The binder, an antibody Fv, covers a set of strands and a neighbouring helix end on a BFN domain-containing protein from unclassified Armatimonadota. All structures and outcomes here come from computation, not experiment.

Target: MKVVGVYEHVEQGSGQPTAFVLLRDSRGRSVLIVIGKFEAMAISLALEGHSADRPLPYDLLNSVVEKMGGSVDRILIDDLWNNTYYAKVGLVVDGKSMEVDSRPSDAIALGLRAHARIYMAESVLEKAAVQEE

Starting design: VH: DVQLQESGPSLVKPSQTLSLTCSVTGDSIAYGYWSWIRKFPGNRLEYMGYVGYDGETYYNPSLKSRISITRDTSKNQYYLDLNSVTTEDTATYYCANVYNGYWGQGTLVTVSA VL: DIVLTQSPATLSVTPGNSVSLSCRASQSVAFLVHWYQQKSHESPRLLIKAATSRASGIPSRFSGSGSGTDFTLSINSVETEDFGMYFCQQIFSLPVTFGGGTKLEIK

The two are predicted to dock like this:
Amino acid sequence: MKVVGVYEHVEQGSGQPTAFVLLRDSRGRSVLIVIGKFEAMAISLALEGHSADRPLPYDLLNSVVEKMGGSVDRILIDDLWNNTYYAKVGLVVDGKSMEVDSRPSDAIALGLRAHARIYMAESVLEKAAVQEE
Amino acid sequence: DVQLQESGPSLVKPSQTLSLTCSVTGDSIAYGYWSWIRKFPGNRLEYMGYVGYDGETYYNPSLKSRISITRDTSKNQYYLDLNSVTTEDTATYYCANVYNGYWGQGTLVTVSA
Amino acid sequence: DIVLTQSPATLSVTPGNSVSLSCRASQSVAFLVHWYQQKSHESPRLLIKAATSRASGIPSRFSGSGSGTDFTLSINSVETEDFGMYFCQQIFSLPVTFGGGTKLEIK
């Protein structure tokens, strides 16, 4: 999966914009995931190669992982259940693989900073496609 | 602000390779998605492909293996090569970041014997 | 490929009146449609991002609406500088595709 961008949309009848991250696979299949405004900003900054004046929490998290001798290896969005997407952050520490549960928004923000590949389970892609109008 | 400028020949003979350069200022091509689009006579637009922030490419299946898009991040430039051109490839060629809506001014390329 | 069909092909309007331009997709593109203005010999100018978000520096008389397959660009109180070509673009699916355009001209 590639992160295409972050977009806001105001649904008719709603007063508040909703932020989304757009993901796309190599075959051109696309998924929109609802995210929070701070996570949207963090993802957008990473995508554009821009920095905030101070390190964001995701910059700090990546630095902590590195200082402990590890690396962020991969991001996996592996479940869509009850209209909620689930993700895992894959770490490698001293040659050992570990997984940490995460919101997709946080995992993507961290993964972009760590230059990790982002994967989505085929079952999630299929469920996401059925939920499009 | 971000500016994109196309450069290259305005005339190419059939069977040759069309080669264009996009020079980008105001942003780094090491980030985002950098595309080529062409506009045929009659105003039809065709998306040709991109090179992305990870260096991976996408090419429109309509162009098959004739297209190649490459980049040089140290020059902040990316490139189009279109092989084996015919008169049907005559168009105005644009470089663009279509997800953010930044476009170059376009360059007319004529394919003629 | 997702086909974007714009209507009408040409729209004649007296300055000061309001108009709406239509873009219809052959399948859902969520809200991921951009609108552009292009005048002769100029680069396309982004007007509306992602169906509803007006781009920086674009006058408030431009607005966008829609989701799924039906999208509308509205111009309230058309001004003389607004005449030219307008087209939509979807970014939801690859390949990226474009509408055939609507020419806005003085009546």

H: and L: mark the binder's heavy and light chains, and unprefixed residues are the target's. Numbering is sequential along each chain. Each variant is compared with the reference, the best design so far.

## Variant 1

Problem: Serine goes in place of H:Tyr33, which packs against Val3 and Val4 and hydrogen-bonds to Val3's backbone. Threonine replaces L:Ser93, which grazes Arg24 and Gly28. What happens?

Solution: Predicted binding is essentially unchanged, so the reference stays. H:Ser33 makes no steady contact, and L:Thr93 only grazes Arg24. New light-chain contacts with His9 and Leu32 may offset the lost ring.

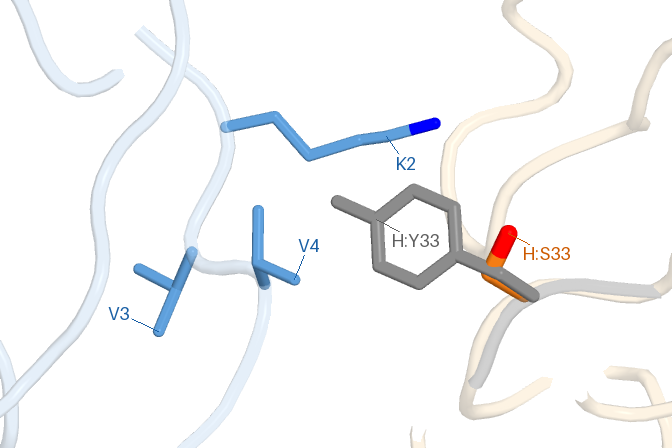
Serine in place of H:Tyr33 near Val3 and Val4, with the old side chain gray, the new orange and target residues blue. Here and below, any dashes link polar atoms that lie close in one sampled model; the discussion ignores those that don't recur across predictions.

## Variant 2

Problem: Serine replaces H:Glu56, which forms a salt bridge with Lys2. Leucine replaces L:Phe92, which lies against Ser30 and Glu132. How does this compare?

Solution: It comes out behind in the prediction. H:Ser56 loses Lys2, while L:Leu92 keeps its backbone hydrogen bonds to Arg24 and Ser30 but shifts toward Val130 and Gln131. Either the lost charge or the lost ring could be responsible.

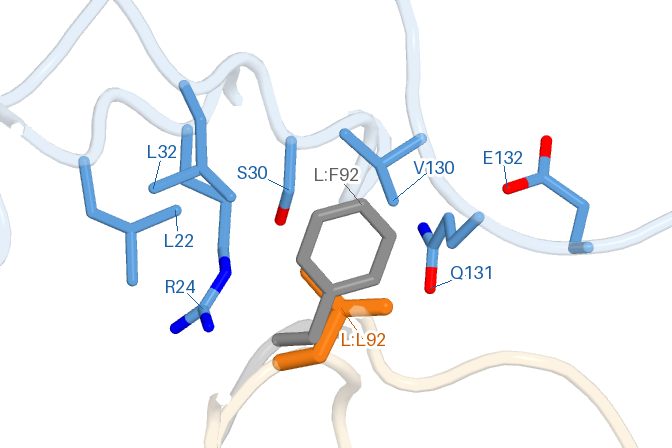
Leucine in place of L:Phe92, with Arg24, Ser30 and Val130 to Glu132.

## Variant 3

Problem: Threonine goes in place of H:Gly32, and valine in place of L:Ser53. The old residues only brush Leu47 and Glu8, respectively. What do larger side chains do?

Solution: The modelled interface improves, and both swaps are kept. H:Thr32 packs against Leu47 and Glu48 at the helix end, with a backbone-to-backbone hydrogen bond to Leu47. L:Val53 rests on Glu8. Both branched side chains probably fill unused space.

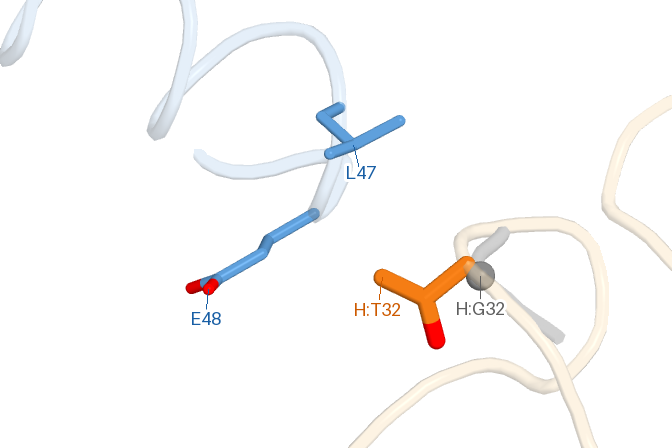
Threonine in place of H:Gly32, beside Leu47 and Glu48.

## Variant 4

Problem: Tryptophan replaces H:Tyr33, over Val3 and Val4, and phenylalanine replaces H:Asn100, which skims Glu48. What is the effect?

Solution: The modelled interaction gets weaker. H:Trp33 covers Lys2 to Val4 and H:Phe100 meets Glu48, but H:Tyr99 loses its hydrogen bonds and L:Lys49 leaves Tyr7. The extra bulk may displace neighbouring residues.

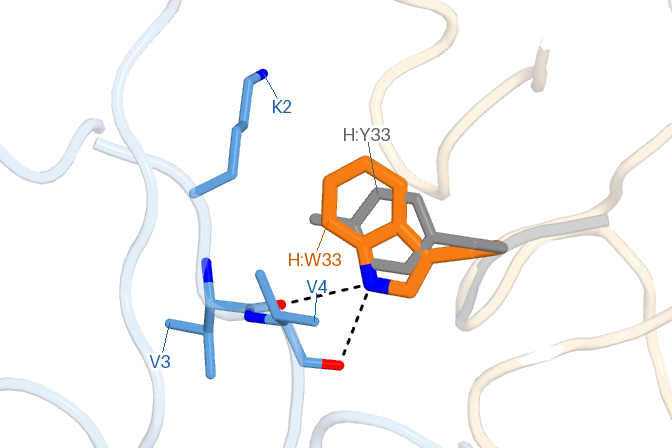
Tryptophan in place of H:Tyr33, with Lys2, Val3 and Val4.

## Variant 5

Problem: Phenylalanine replaces H:Tyr53, which touches Leu47 and hydrogen-bonds to Val3's backbone. Tryptophan replaces H:Tyr99, which touches Val4 and bonds to Arg24 and, through its backbone, Tyr7. Are these rings interchangeable?

Solution: Predicted binding is reduced. H:Phe53 has no lasting contact, H:Trp99 drops the Arg24 bond, and H:Thr32 and H:Tyr33 lose packing. The missing hydroxyls plausibly helped position the loops.

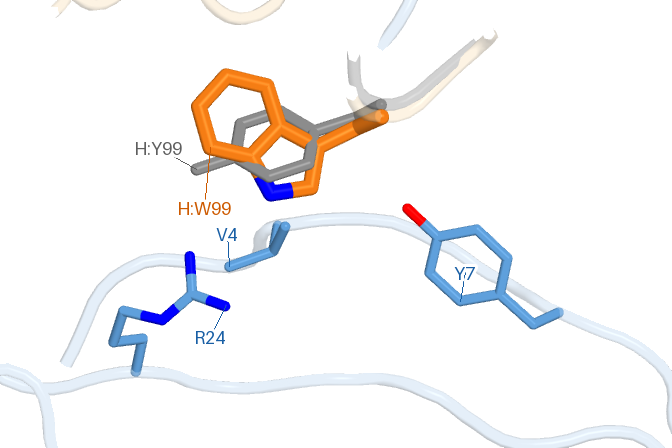
Tryptophan in place of H:Tyr99, with Val4, Tyr7 and Arg24.

## Variant 6

Problem: Glutamine goes in place of H:Asp54, a salt-bridge partner of Lys2, and asparagine in place of L:Pro95, which has no steady target contact. What follows?

Solution: The variant comes out ahead in the prediction and becomes the reference. H:Gln54 hydrogen-bonds to Lys2, H:Tyr53 reaches Leu112 and L:Leu94 reaches Gly28, although H:Glu56 loses its salt bridge too. L:Asn95 stays off the target. A subtle resettling of the loops may explain the gain.

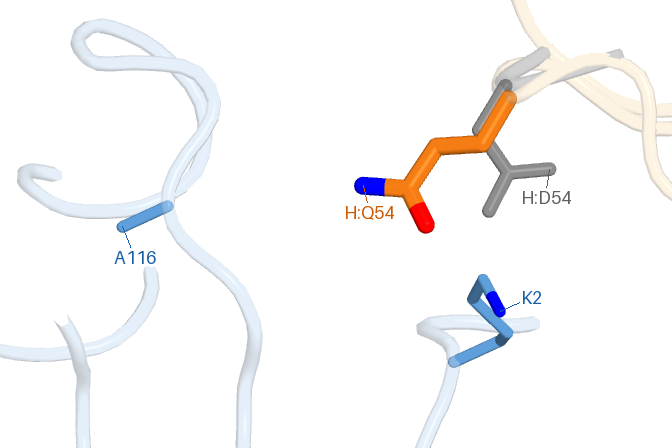
Glutamine in place of H:Asp54, with Lys2 and Ala116.

## Variant 7

Problem: Tryptophan replaces H:Asp27, which hydrogen-bonds to His50. Tyrosine replaces L:Phe31, which sits among Tyr7, His9, Phe20 and Leu32. How does the design fare?

Solution: Predicted binding holds about level, and neither swap is kept. H:Trp27 packs against Glu48 and bonds to its backbone, while L:Tyr31 retains only His9. Gains and losses may cancel.

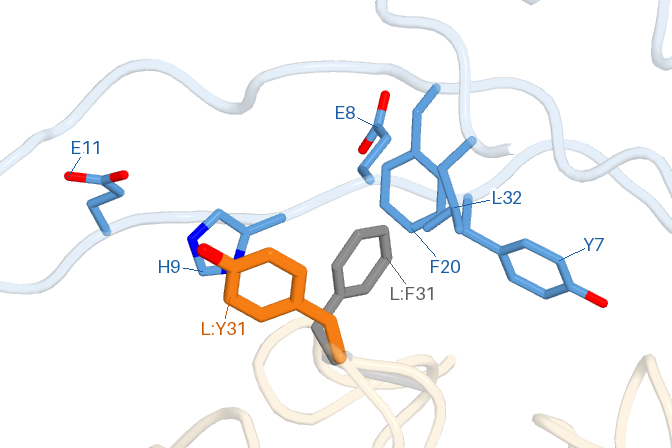
Tyrosine in place of L:Phe31, with Tyr7, His9, Phe20 and Leu32.

## Variant 8

Problem: Methionine goes in place of H:Glu56, against Lys2, and tyrosine in place of L:Leu32, against Tyr7 and Leu22. What results?

Solution: The modelled interface deteriorates sharply. No reliable pose emerges, so contacts cannot explain it. Crowding by L:Tyr32 is one guess.

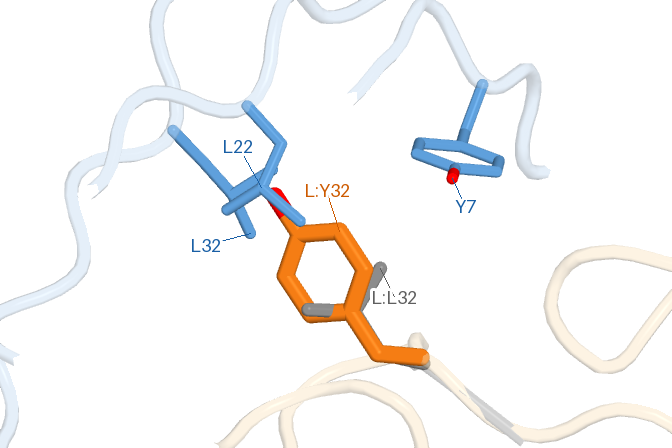
Tyrosine in place of L:Leu32, overlaid on the reference's pose with Tyr7, Leu22 and Leu32.

## Variant 9

Problem: Alanine replaces H:Tyr53, which now touches Lys2, Leu47 and Leu112 while bonding to Val3. Tyrosine replaces L:Phe92, now against Val130. Which way does the prediction go?

Solution: The modelled interaction weakens. H:Ala53 falls out of contact, H:Thr32 loses Leu47, and L:Tyr92 trades its Val130 packing for Ser30. As in variant 5, H:Tyr53 appears to brace its neighbours.

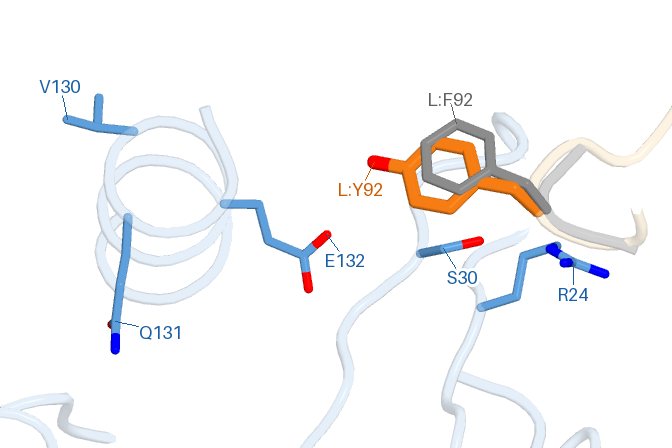
Tyrosine in place of L:Phe92, with Arg24, Ser30 and Val130.

## Variant 10

Problem: Serine replaces L:Ala30, which skims Leu32, and leucine replaces L:Phe31 in the Tyr7, His9, Phe20 and Leu32 patch. Does it matter?

Solution: The prediction hardly moves, and the reference stands. L:Ser30 still skims Leu32, L:Leu31 keeps His9 and Phe20, and L:Leu32 picks up Phe20. This patch seems not to require a ring at L:31.

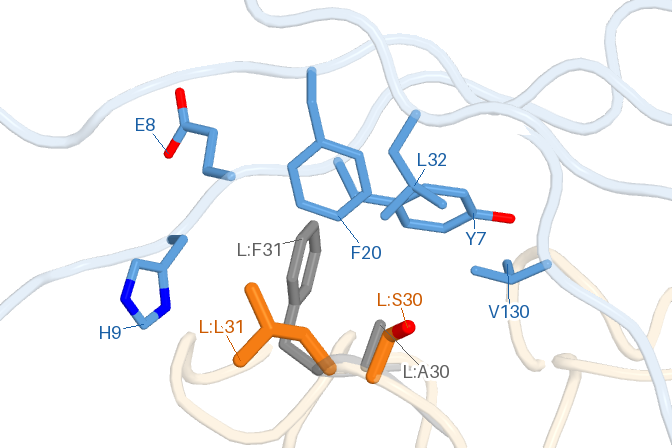
Leucine in place of L:Phe31 and serine in place of L:Ala30, near His9, Phe20 and Leu32.

## Variant 11

Problem: Methionine goes in place of H:Tyr53, between Lys2, Val3, Leu47 and Leu112. Phenylalanine replaces L:Leu94, which lies on Arg24 and Gly28. What changes?

Solution: Predicted binding is reduced. L:Phe94 adds Ser26, but H:Met53 keeps only Leu47, and H:Thr32 loses that residue again. Hydrophobic bulk alone probably cannot reproduce tyrosine's ring and hydroxyl.

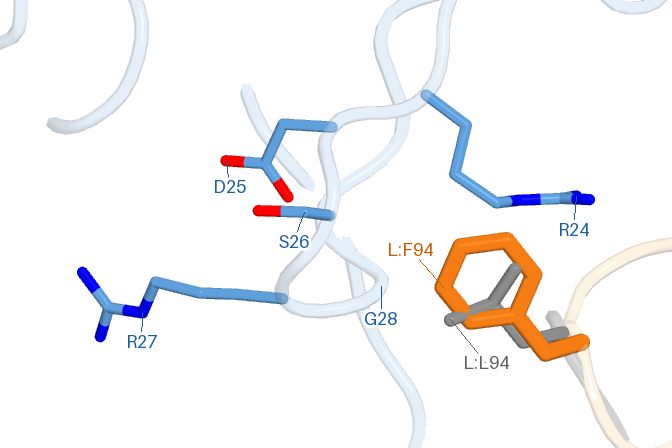
Phenylalanine in place of L:Leu94, beside Arg24 to Gly28.

## Variant 12

Problem: Asparagine replaces H:Tyr31, which covers Leu47 to Gly49, and glutamate replaces L:Phe92, against Val130. What do these polar residues bring?

Solution: The variant falls far behind in the prediction. H:Asn31 touches the same residues, and L:Glu92 adds a hydrogen bond to Gln131, but H:Thr32 loses Leu47 and H:Asp27 loses His50. Reduced aromatic cover, or a new charge near the acidic tail, may be costly.

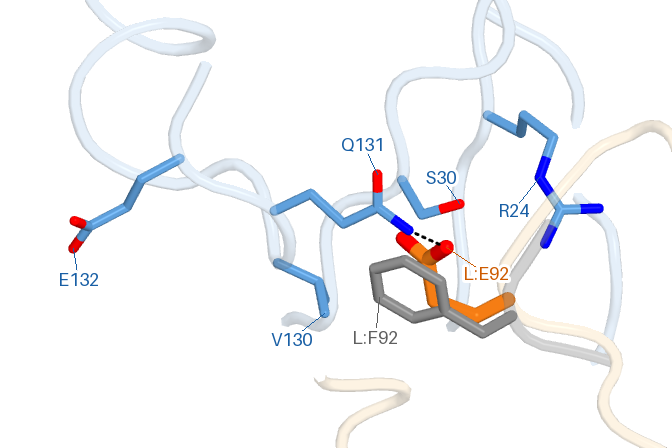
Glutamate in place of L:Phe92, with Arg24, Ser30 and Val130 to Glu132.

## Variant 13

Problem: Leucine goes in place of L:Ala30, which grazes Leu32, and tyrosine in place of L:His34, which grazes Tyr7. How does the interface respond?

Solution: Predicted binding is improved, and both swaps carry forward. L:Tyr34 packs against Tyr7 and hydrogen-bonds to it, while L:Leu30 only brushes Leu32 and Val130. The longer ring's reach likely helps, even though H:Tyr99 gives up its hydrogen bonds.

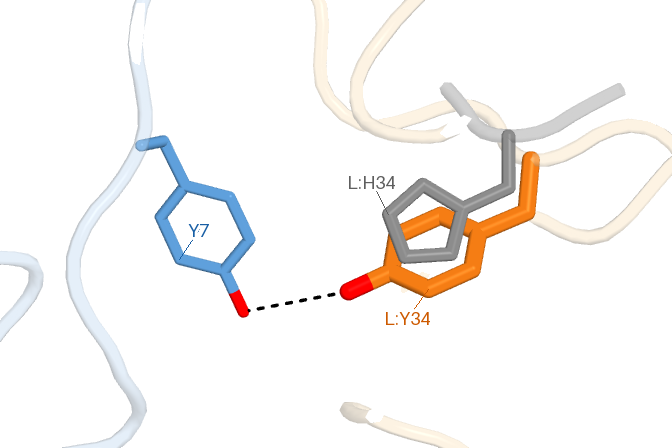
Tyrosine in place of L:His34, beside Tyr7.

## Variant 14

Problem: Tryptophan replaces H:Gln54, which now hydrogen-bonds to Lys2 and Arg117. Glutamate replaces L:Ser93, now against Glu132. What is the outcome?

Solution: The modelled interaction gets much weaker. H:Trp54 spreads over Lys2 and His115 to Arg117 without those bonds, L:Glu93 leaves Glu132, and H:Thr32 loses its Leu47 bond. Lost polar pairing and repulsion between glutamates are both plausible causes.

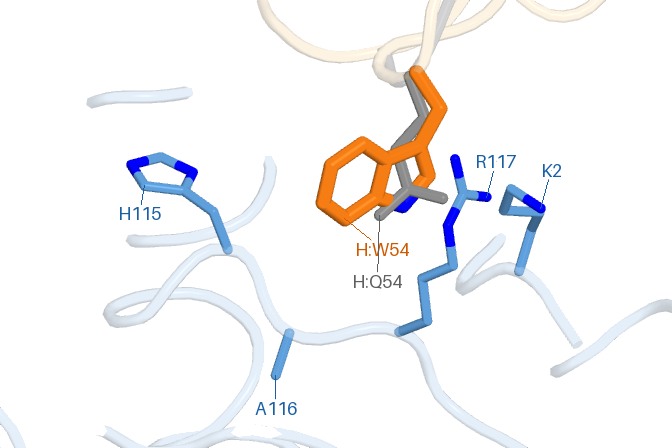
Tryptophan in place of H:Gln54, with Lys2 and His115 to Arg117.

## What the predictions favor

The best design is variant 13, which includes the swaps from variants 3 and 6 and comes out far ahead of the start in the prediction.

Final design: VH: DVQLQESGPSLVKPSQTLSLTCSVTGDSIAYTYWSWIRKFPGNRLEYMGYVGYQGETYYNPSLKSRISITRDTSKNQYYLDLNSVTTEDTATYYCANVYNGYWGQGTLVTVSA VL: DIVLTQSPATLSVTPGNSVSLSCRASQSVLFLVYWYQQKSHESPRLLIKAATVRASGIPSRFSGSGSGTDFTLSINSVETEDFGMYFCQQIFSLNVTFGGGTKLEIK

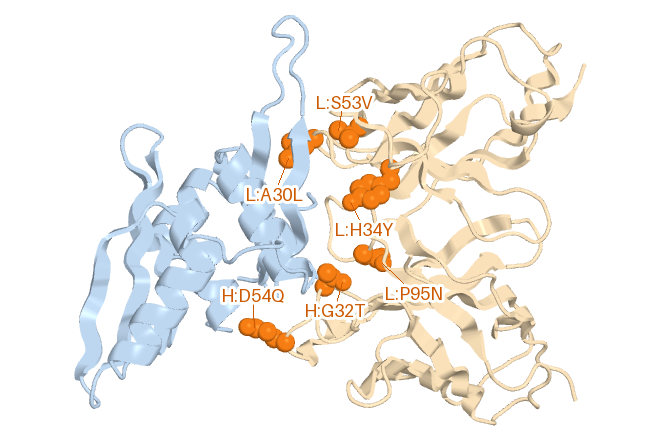
The final complex, with the target pale blue, the binder pale orange and changed side chains as orange spheres.

Because swaps came in pairs, individual preferences are inferences. At the helix end, the predictions favor aromatic H:Tyr31 and small, branched H:Thr32 against Leu47 and Glu48. H:Tyr53 links that helix to Val3's backbone, and every variant replacing it falls behind. Beside Lys2 and Arg117, a neutral hydrogen-bonding side chain such as H:Gln54 does well.

On the strands, the predictions favor L:Tyr34 against Tyr7, compact hydrophobic residues at L:32 and L:53, and backbone hydrogen bonds from L:91 and L:92 to Arg24, with phenylalanine retained at L:92. L:31 seems more tolerant.

They argue against acidic residues at L:92 or L:93 near Glu132, bulkier rings at H:33, H:54 or L:32, and changes that pull H:Thr32 away from Leu47.